Side-chain substitutions in a nanobody directed at ribosomal protein bS20

The starting design was a 124-residue nanobody modelled against a largely helical surface of its target, small ribosomal subunit protein bS20. All structures and effects on binding described here came from computation, not from experiment.

Target sequence: MANHYSALKRARQTETRTARNRANTSRMRTQLRALRTAIAGGDAAQVKTEFSGTVSLLDKAVQKGVLHKNTASRYKARLSARVKAKTSK

Starting nanobody: QVQLQESGGGLVQAGGSLRLSCTVSGRTAIDDAIGWFRQAAGKGREFVAAMTVYFENTYHTDSVKGRFTISKDSAKNTMYLQMNSLKPEDTAVYYCAHGRIDDDNPNNLIVYNWGQGTQVTVSS

Predicted structure:
């Protein structure tokens, strides 16, 4: 017998993770917009502040299990390179 | 559910260029990516390129590096695959794909759903 309990449990877990992922995605989207605005404005101090906020949200997403640690590390590394390129000098 | 609509395929001579488009609608998650696979006649689908939706990191298979460029227009919710220096070996159905980059193998996209495909034919 295909396990009806397992199928129902997976469906409920998926709905819960989807709702949690939406909230984390919305907060991250807002933060990334702030960072991109700071980069476009050329204010190195603002860029560093917004980068730090972005890293914090990535770390929290890993702690909550909605983002894999390897993925977060890759995102941080590539984002750090972009920020360094903008704030050099 | 994310929906995908491809366009831009066609017939082109070797050495030519094409730009494929994929319009993306629906809600995406923090680790989502949009990418392209291709399937030549009688073969399986192979990964071509992808871009993560929010962080905009790009990935390309080795055989297309330097020739294909993935980009996006956020205002139009559209991802593009610019294909330059096309070869007959690039002939395939190209599929837009929504998924996430494999956490342990970043040259792979784990696909949630596919577009319907667009034919690219490169003549000699």
């Amino acid at each position: 017998m295909a396990n009806h309990y397992s199928a129902l449990k997976r469906a409920r877990q998926t709905e819960t993770r989807t709702a949690r992922n939406r909230a984390n995605t919305s907060r991250m989207r807002t933060q990334l917009r702030a960072l991109r605005t700071a980069i476009a404005g050329g204010d190195a101090a603002q860029v560093k502040t917004e980068f730090s906020g972005t890293v914090s949200l990535l770390d929290k997403a890993v702690q909550k299990g909605v983002l894999h640690k390897n993925t977060a590390s890759r995102y941080k590394a590539r984002l750090s390179a972009r920020v360094k390129a903008k704030t050099s000098k | 559910q994310v929906q995908l609509q491809e366009s831009g395929g066609g017939l082109v001579q070797a050495g030519g260029s094409l730009r494929l488009s994929c319009t993306v609608s629906g809600r995406t998650a923090i680790d989502d990516a949009i990418g392209w696979f291709r399937q030549a006649a009688g073969k399986g689908r192979e990964f071509v390129a992808a871009m993560t939706v929010y962080f905009e990191n790009t990935y390309h298979t080795d055989s297309v590096k330097g020739r294909f460029t993935i980009s996006k227009d956020s205002a139009k919710n559209t991802m593009y695959l610019q294909m330059n220096s096309l070869k007959p070996e690039d002939t395939a159905v190209y599929y837009c794909a929504h998924g996430r980059i494999d956490d342990d193998n970043p040259n792979n996209l784990i696909v949630y759903n596919w577009g319907q495909g667009t034919q690219v034919t490169v003549s000699s």

Residues are numbered sequentially along each chain, not by an antibody scheme. In the binder's CDR2, Phe55 lay against target Met28, Leu32, Leu58 and Tyr75, Tyr54 rested on target Thr25 and Arg29, and Glu56 formed a salt bridge with target Arg36. CDR1 met target Thr25, Met28 and Leu67, while CDR3 reached target His68, Thr71 and Arg74. Each candidate carried substitutions in the binder and was compared with the baseline, the best design up to that point.

Candidate 1. Arg27→Gln with Asn57→Thr was predicted to render the binder less potent at binding the target. In the baseline, Arg27 of CDR1 sat near the like charge of target Arg22, and Asn57 of CDR2 leaned on target Arg78. Removing a repulsion might have been expected to help, but the candidate yielded no reliable pose, so neither substitution could be assessed separately.

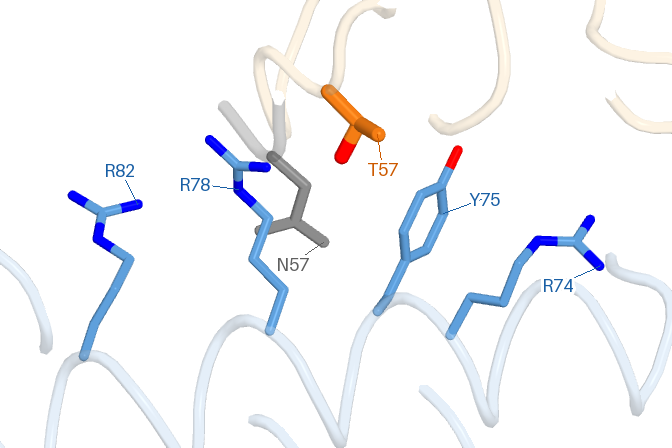
Asn57→Thr beside target Arg74, Tyr75, Arg78 and Arg82, with the old side chain gray, the new one orange and the target's residues blue. Only one of the repeated predictions is pictured each time, with dashes for its possible hydrogen bonds; the discussion ignores those that don't recur across predictions.

Candidate 2. In the presence of Thr28→Ser and Pro106→Ile, predicted binding appeared diminished. Binder Thr28 had only grazed target Thr25, whereas Pro106 in CDR3 had rested on target Arg74. Proline restricts the backbone, so replacing it may have loosened the loop, although the new complex was too uncertain to show this.

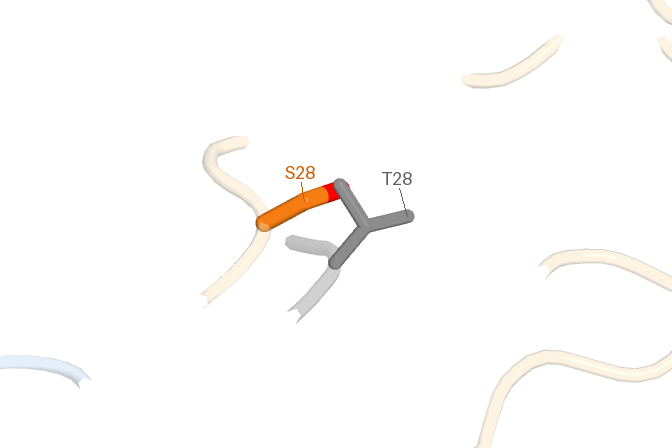
Close-up of Thr28→Ser, with no target residue near enough to be drawn.

Candidate 3. In terms of modelled binding, Ala29→Gln with Asp102→Glu was a step backward from the baseline. Binder Ala29 and Asp102 had made only glancing contact with target Thr25 and Arg74, respectively. Both replacements were longer, but the nanobody could not be placed with confidence, and such slight original contacts did not explain the loss.

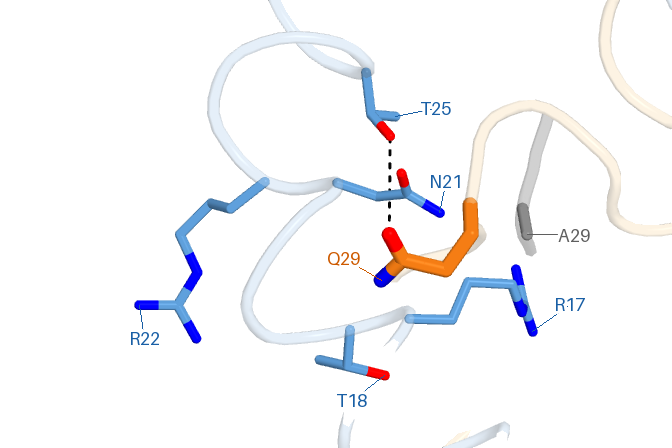
Ala29→Gln with target Arg17, Thr18, Asn21, Arg22 and Thr25.

Candidate 4. With Ala29→Thr and Pro106→Gln, affinity for the target was estimated to be lower than that of the baseline. The pair put a branched residue near target Thr25 and removed the proline lying on target Arg74. No dependable pose emerged. Both positions had now figured in two losses, but never alone.

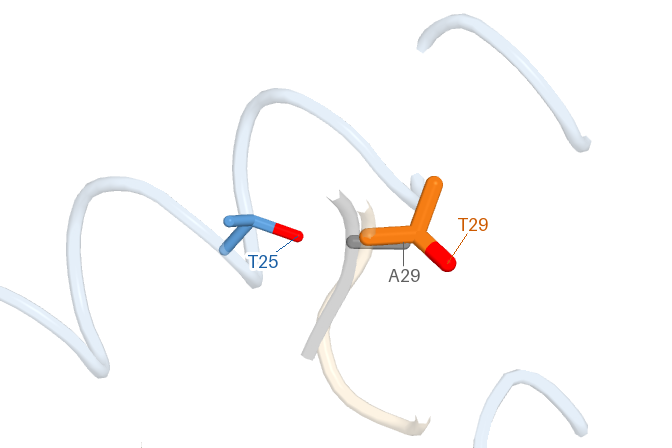
Ala29→Thr next to target Thr25.

Candidate 5. Ile30→Leu with Asn57→Lys rendered the binder less potent in the prediction. Ile30 of CDR1 had touched target Met28 and made a backbone hydrogen bond to target Thr25. The lysine brought positive charge to a position beside target Arg78, a plausible source of repulsion, but the binding geometry was unresolved and the cause remained open.

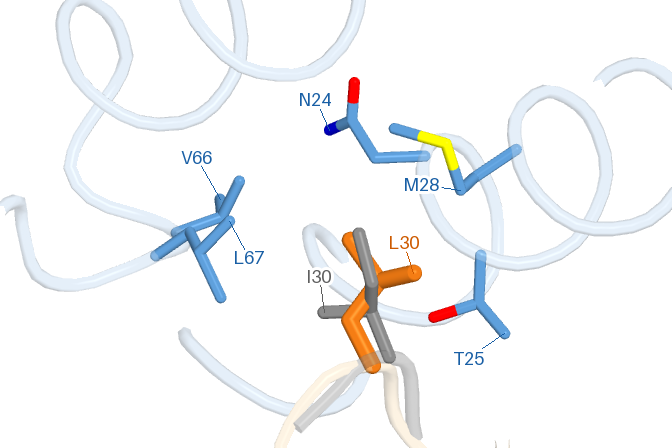
Ile30→Leu among target Asn24, Thr25, Met28, Val66 and Leu67.

Candidate 6. With Asp31→Leu and Asn57→Glu present, modelled binding appeared diminished. On paper, leucine suited target Leu67, which Asp31 of CDR1 had touched, and glutamate complemented target Arg78. Yet no credible pose was found. Matching chemistry to the nearest neighbour was evidently not enough for this pair.

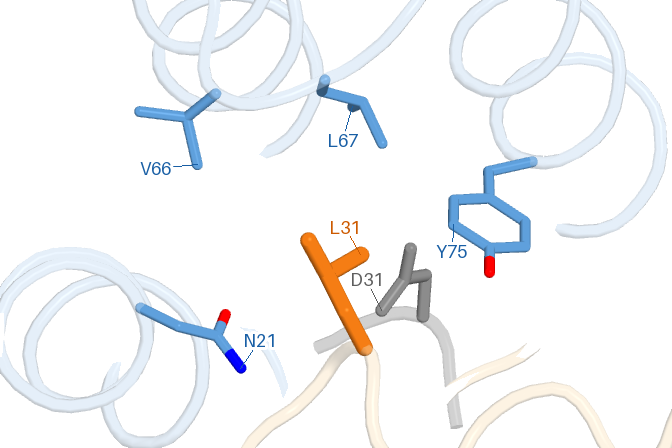
Asp31→Leu with target Asn21, Val66, Leu67 and Tyr75.

Candidate 7. For predicted binding, Asp31→Tyr was neither a gain nor a loss relative to the baseline. Where the aspartate had touched target Leu67, the aromatic ring also reached Ala61, Val66 and Tyr75. Elsewhere, binder Ile30 settled on target Thr25, binder Asn57 met target Tyr75, and binder Arg100 hydrogen-bonded to the backbone of target Val66. The broader contact brought no clear benefit, and Asp31 was kept.

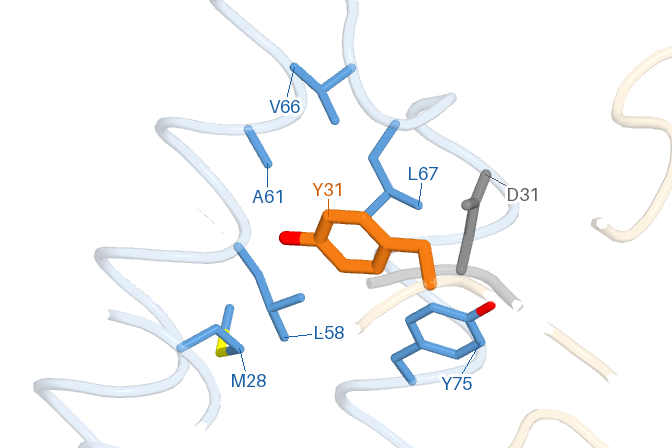
Asp31→Tyr among target Met28, Leu58, Ala61, Val66, Leu67 and Tyr75.

Candidate 8. The Asp31→Ala variant's affinity was estimated to be lower than that of the baseline. The substitution cut the side chain facing target Leu67 down to a methyl group, and the pose became uncertain. Since tyrosine had been tolerated, the charge seemed dispensable; the position may instead have needed a polar group or more bulk than alanine offered.

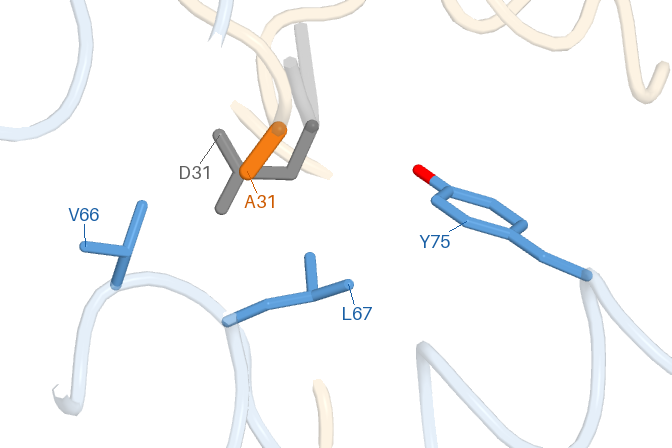
Asp31→Ala near target Val66, Leu67 and Tyr75.

Candidate 9. Thr52→Glu with Asn57→Asp was predicted to make the binder more potent. In CDR2, Thr52 had simply rested on target Tyr75; Glu52 kept that contact, added a hydrogen bond to it and formed a salt bridge with target Arg74. Asp57 still lay against target Arg78 but now paired with its charge too. Binder Asp103 also gained a salt bridge to target Arg74 while losing touch with His68, and binder Ala29 met target Asn21. Acidic groups probably suited this arginine-rich helix, although the earlier glutamate at position 57, in a different pairing, had brought no gain. Both substitutions entered the baseline, their separate shares unknown.

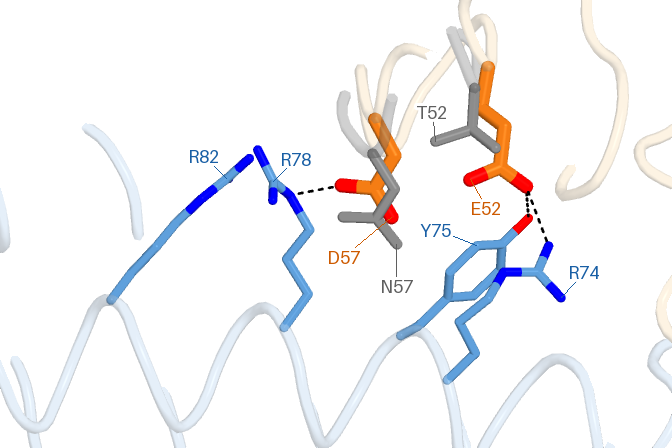
Thr52→Glu and Asn57→Asp facing target Arg74, Tyr75, Arg78 and Arg82.

Candidate 10. In the presence of Ile30→Leu, computed binding appeared enhanced. In the new baseline, Ile30 only brushed target Asn24, Thr25, Leu67 and Tyr75, whereas leucine settled firmly against Thr25 and Met28. Leucine has the same volume but branches farther from the backbone, which probably fitted this helix face better. The same substitution had been part of a loss in candidate 5, but alongside Asn57→Lys and in a different background. Leu30 was carried forward.

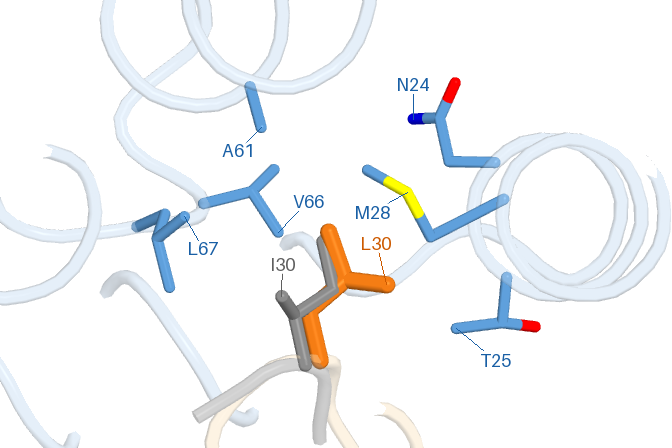
Ile30→Leu with target Asn24, Thr25, Met28, Ala61, Val66 and Leu67.

Candidate 11. In terms of predicted binding, Arg27→Glu with His98→Trp neither advanced nor fell behind the baseline. Glu27 preserved the arginine's contact with target Arg22 and added a salt bridge. In CDR3, Trp98 reached target Thr14, where histidine had made no lasting contact, and binder Asp31 gained contact with target Tyr75. These additions did not account for the unchanged result, though exposed salt bridges often contribute little. Neither substitution was retained.

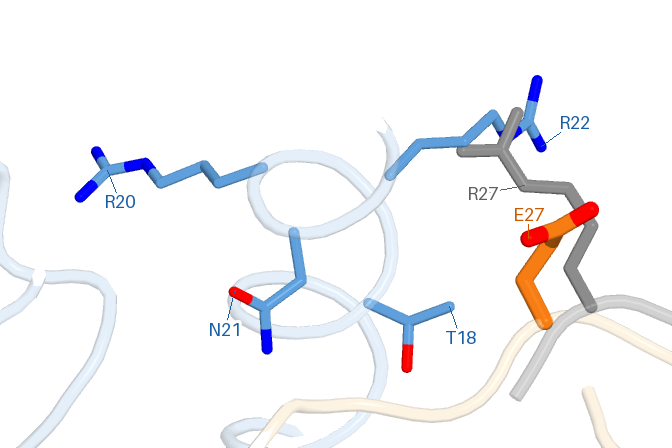
Arg27→Glu beside target Thr18, Arg20, Asn21 and Arg22.

Candidate 12. With Tyr59→Lys and Asp104→Tyr, affinity was estimated to be higher than that of the baseline. Tyr59 in CDR2 had hydrogen-bonded to target Arg74 and Arg78, and the lysine made no steady contact. Conversely, Tyr104 in CDR3 lay against target His68 and hydrogen-bonded to it, where the aspartate had been idle. The pose shifted, and binder Asp103 traded its salt bridge with target Arg74 for contact with His68 and a backbone hydrogen bond to Asn70. The new hold around target His68 may have outweighed the lost bonds, though neither substitution was tested alone. Both joined the baseline.

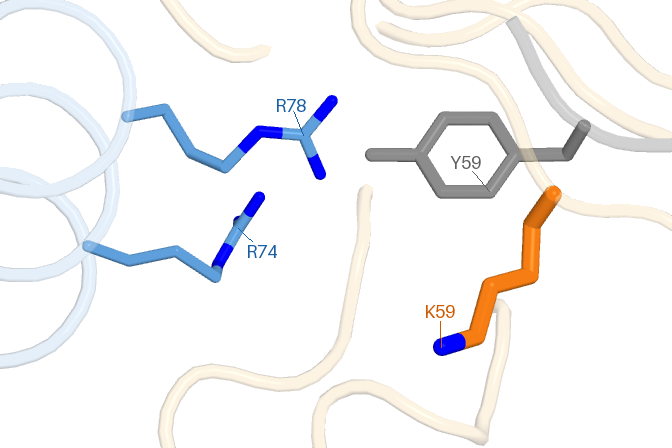
Tyr59→Lys near target Arg74 and Arg78.

Candidate 13. Leu30→Gln with Tyr112→Asn was predicted to render the binder far less potent. The nanobody adopted a different pose, in which Gln30 had left target Thr25 and Met28 to lie on Leu67 and hydrogen-bond to the backbone of Val66 and His68. In CDR3, Asn112 lost the tyrosine's faint contact with target Arg10. A polar amide may have been a poor replacement for leucine's hydrophobic packing, although the second substitution could also have contributed.

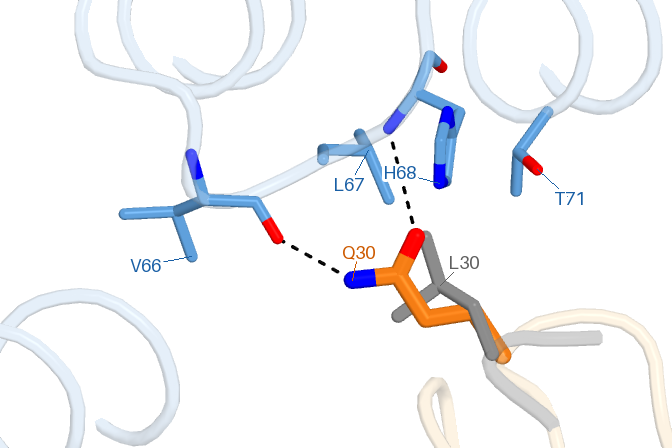
Leu30→Gln with target Val66, Leu67, His68 and Thr71, the old binder superimposed on the new pose.

Candidate 14. In the presence of Leu30→Val, predicted binding appeared greatly diminished. Valine still touched target Met28, reached Asn21 and made a backbone hydrogen bond to Thr25, but no longer packed against that threonine. Farther away, binder Glu56 lost both its packing and its salt bridge with target Arg36. The shorter side chain, branched near the backbone like isoleucine, may have seated CDR1 differently and thereby disturbed CDR2.

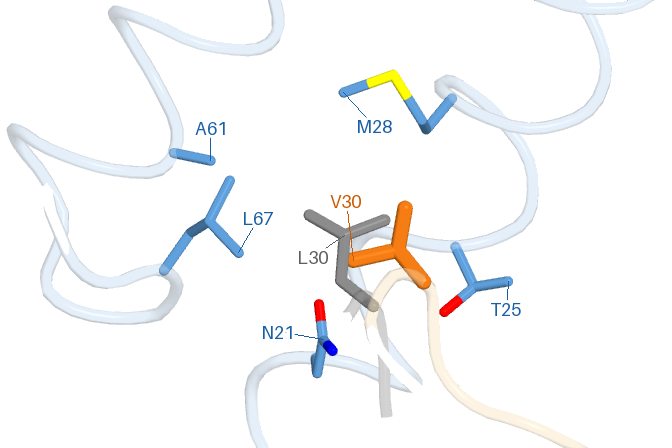
Leu30→Val among target Asn21, Thr25, Met28, Ala61 and Leu67.

Candidate 15. For modelled binding, Phe55→Tyr with Asp57→Gly was a large step backward from the baseline. Phe55 had nestled among target Met28, Leu32, Leu58, Tyr75 and Leu79. Tyrosine kept Tyr75 and Leu79 and met Arg78 but lost the rest, perhaps because its hydroxyl was unwelcome in a hydrophobic pocket. Glycine gave up the salt bridges that Asp57 had been making with target Arg78 and Arg82, and binder Glu56 no longer packed against target Arg36. Either substitution could have been costly.

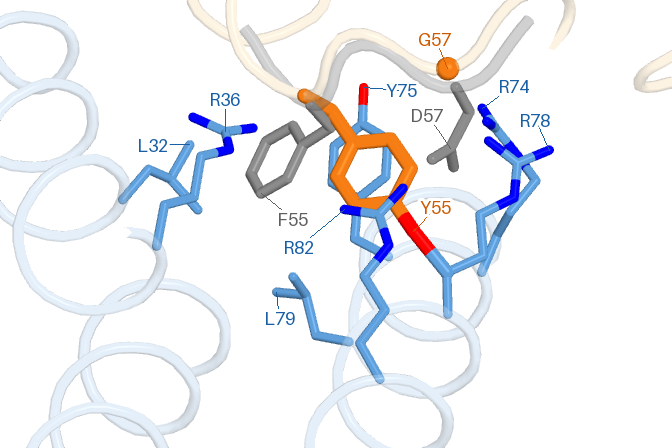
Phe55→Tyr and Asp57→Gly with target Leu32, Arg36, Arg74, Tyr75, Arg78, Leu79 and Arg82.

Candidate 16. With Leu30→Arg and Phe55→Val, affinity was estimated to be far lower than that of the baseline. Both original residues had lain against target Met28. One became long and charged, and the other was probably too small to fill the phenylalanine's pocket. This reading rested on chemistry alone, because the candidate gave no trustworthy pose.

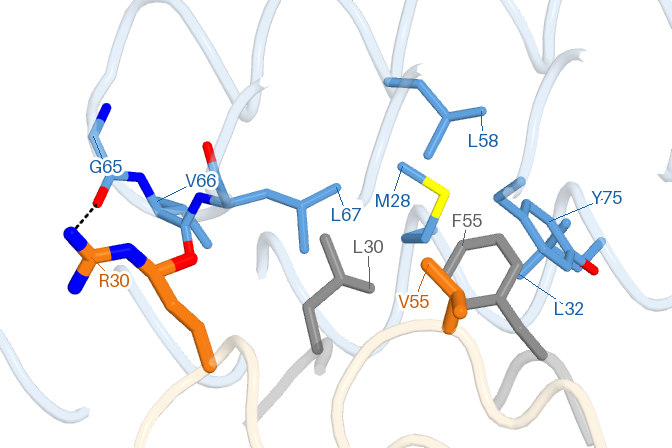
Leu30→Arg and Phe55→Val with target Met28, Leu32, Leu58, Val66, Leu67 and Tyr75.

Candidate 17. Tyr104→Asp with Ile110→Val rendered the binder much less potent in the prediction. The aspartate lost the tyrosine's packing and hydrogen bond at target His68, and the shorter valine lost the isoleucine's contact with target Arg10. As the pose shifted, binder Ile101 left target Arg74, and binder Asp103 let go of target His68 and Asn70. The CDR3 contacts thus seemed to depend on one another.

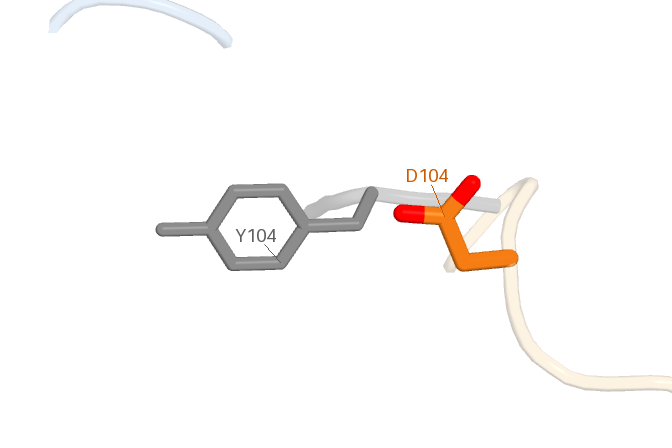
Tyr104→Asp with the old binder superimposed on the new pose and no target residue near enough to be drawn.

Candidate 18. With Arg100→His present, computed binding appeared diminished. Arg100 in CDR3 had sat close to the like charge of target Arg17, which histidine scarcely reached, and binder Asp31 gained contact with target Tyr75. The contacts did not explain the decline, but they showed that relieving an apparent repulsion need not help. Arg100 stayed.

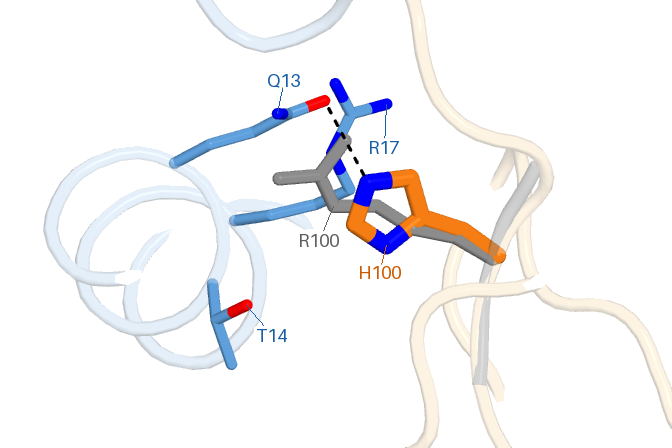
Arg100→His near target Gln13, Thr14 and Arg17, the old binder superimposed on the new pose.

Candidate 19. In terms of predicted binding, Leu30→Ile with Tyr104→Asp fell far behind the baseline. Both restored starting residues. Isoleucine touched target Asn24, Thr25 and Met28, but aspartate again failed to engage target His68. Binder Glu56 lost its packing on target Arg36, Ile101 its contact with target Arg74, and Asp103 its backbone hydrogen bond to target Asn70. The result agreed with the earlier preference for Leu30 and again suggested, without isolating it, a role for Tyr104.

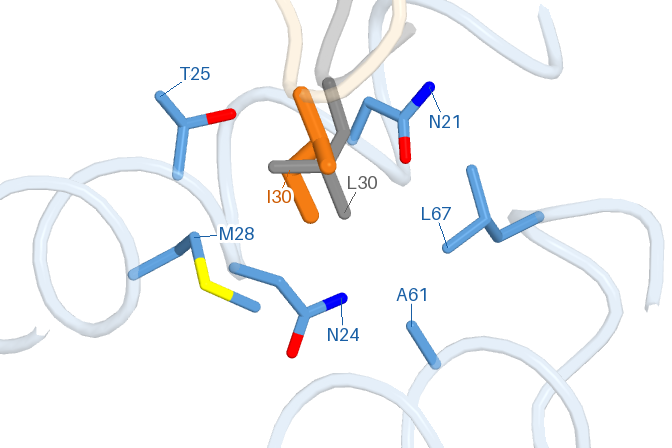
Leu30→Ile with target Asn21, Asn24, Thr25, Met28, Ala61 and Leu67.

The best design overall was candidate 12, which carried Ile30→Leu, Thr52→Glu, Asn57→Asp, Tyr59→Lys and Asp104→Tyr. It was predicted to bind far better than the starting design, although its modelled interface was only moderately certain.

Final nanobody: QVQLQESGGGLVQAGGSLRLSCTVSGRTALDDAIGWFRQAAGKGREFVAAMEVYFEDTKHTDSVKGRFTISKDSAKNTMYLQMNSLKPEDTAVYYCAHGRIDDYNPNNLIVYNWGQGTQVTVSS

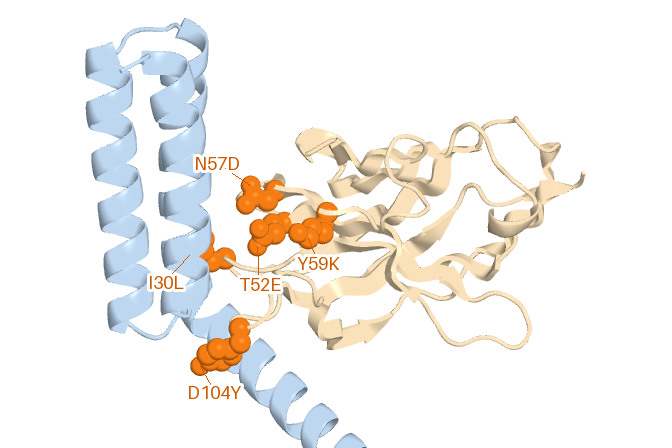
The whole final complex, with the target pale blue, the binder pale orange and the side chains that differ from the start as orange spheres.

For this target, the predictions favored a hydrophobic core flanked by acidic side chains. The core was binder Phe55, among target Met28, Leu32, Leu58, Tyr75 and Leu79, together with Leu30 against target Thr25 and Met28; binder Tyr54 lay alongside, on target Thr25 and Arg29. Around it, binder Glu52, Glu56 and Asp57 paired with target Arg74, Arg36, and Arg78 with Arg82, respectively. In CDR3, the favored arrangement placed an aromatic hydrogen-bonding residue, Tyr104, on target His68, supported by binder Ile101, Asp103 and Ile110.

The predictions argued against valine or isoleucine in place of Leu30, alanine at position 31 and histidine at position 100. On the weaker evidence of paired substitutions, they also disfavored polar or charged residues at position 30, a smaller or hydroxylated residue at 55, and the loss of Asp57, Tyr104 or Pro106. Added contacts alone did not ensure a predicted gain; the favored designs combined close hydrophobic fit with charges placed to meet the target's arginines.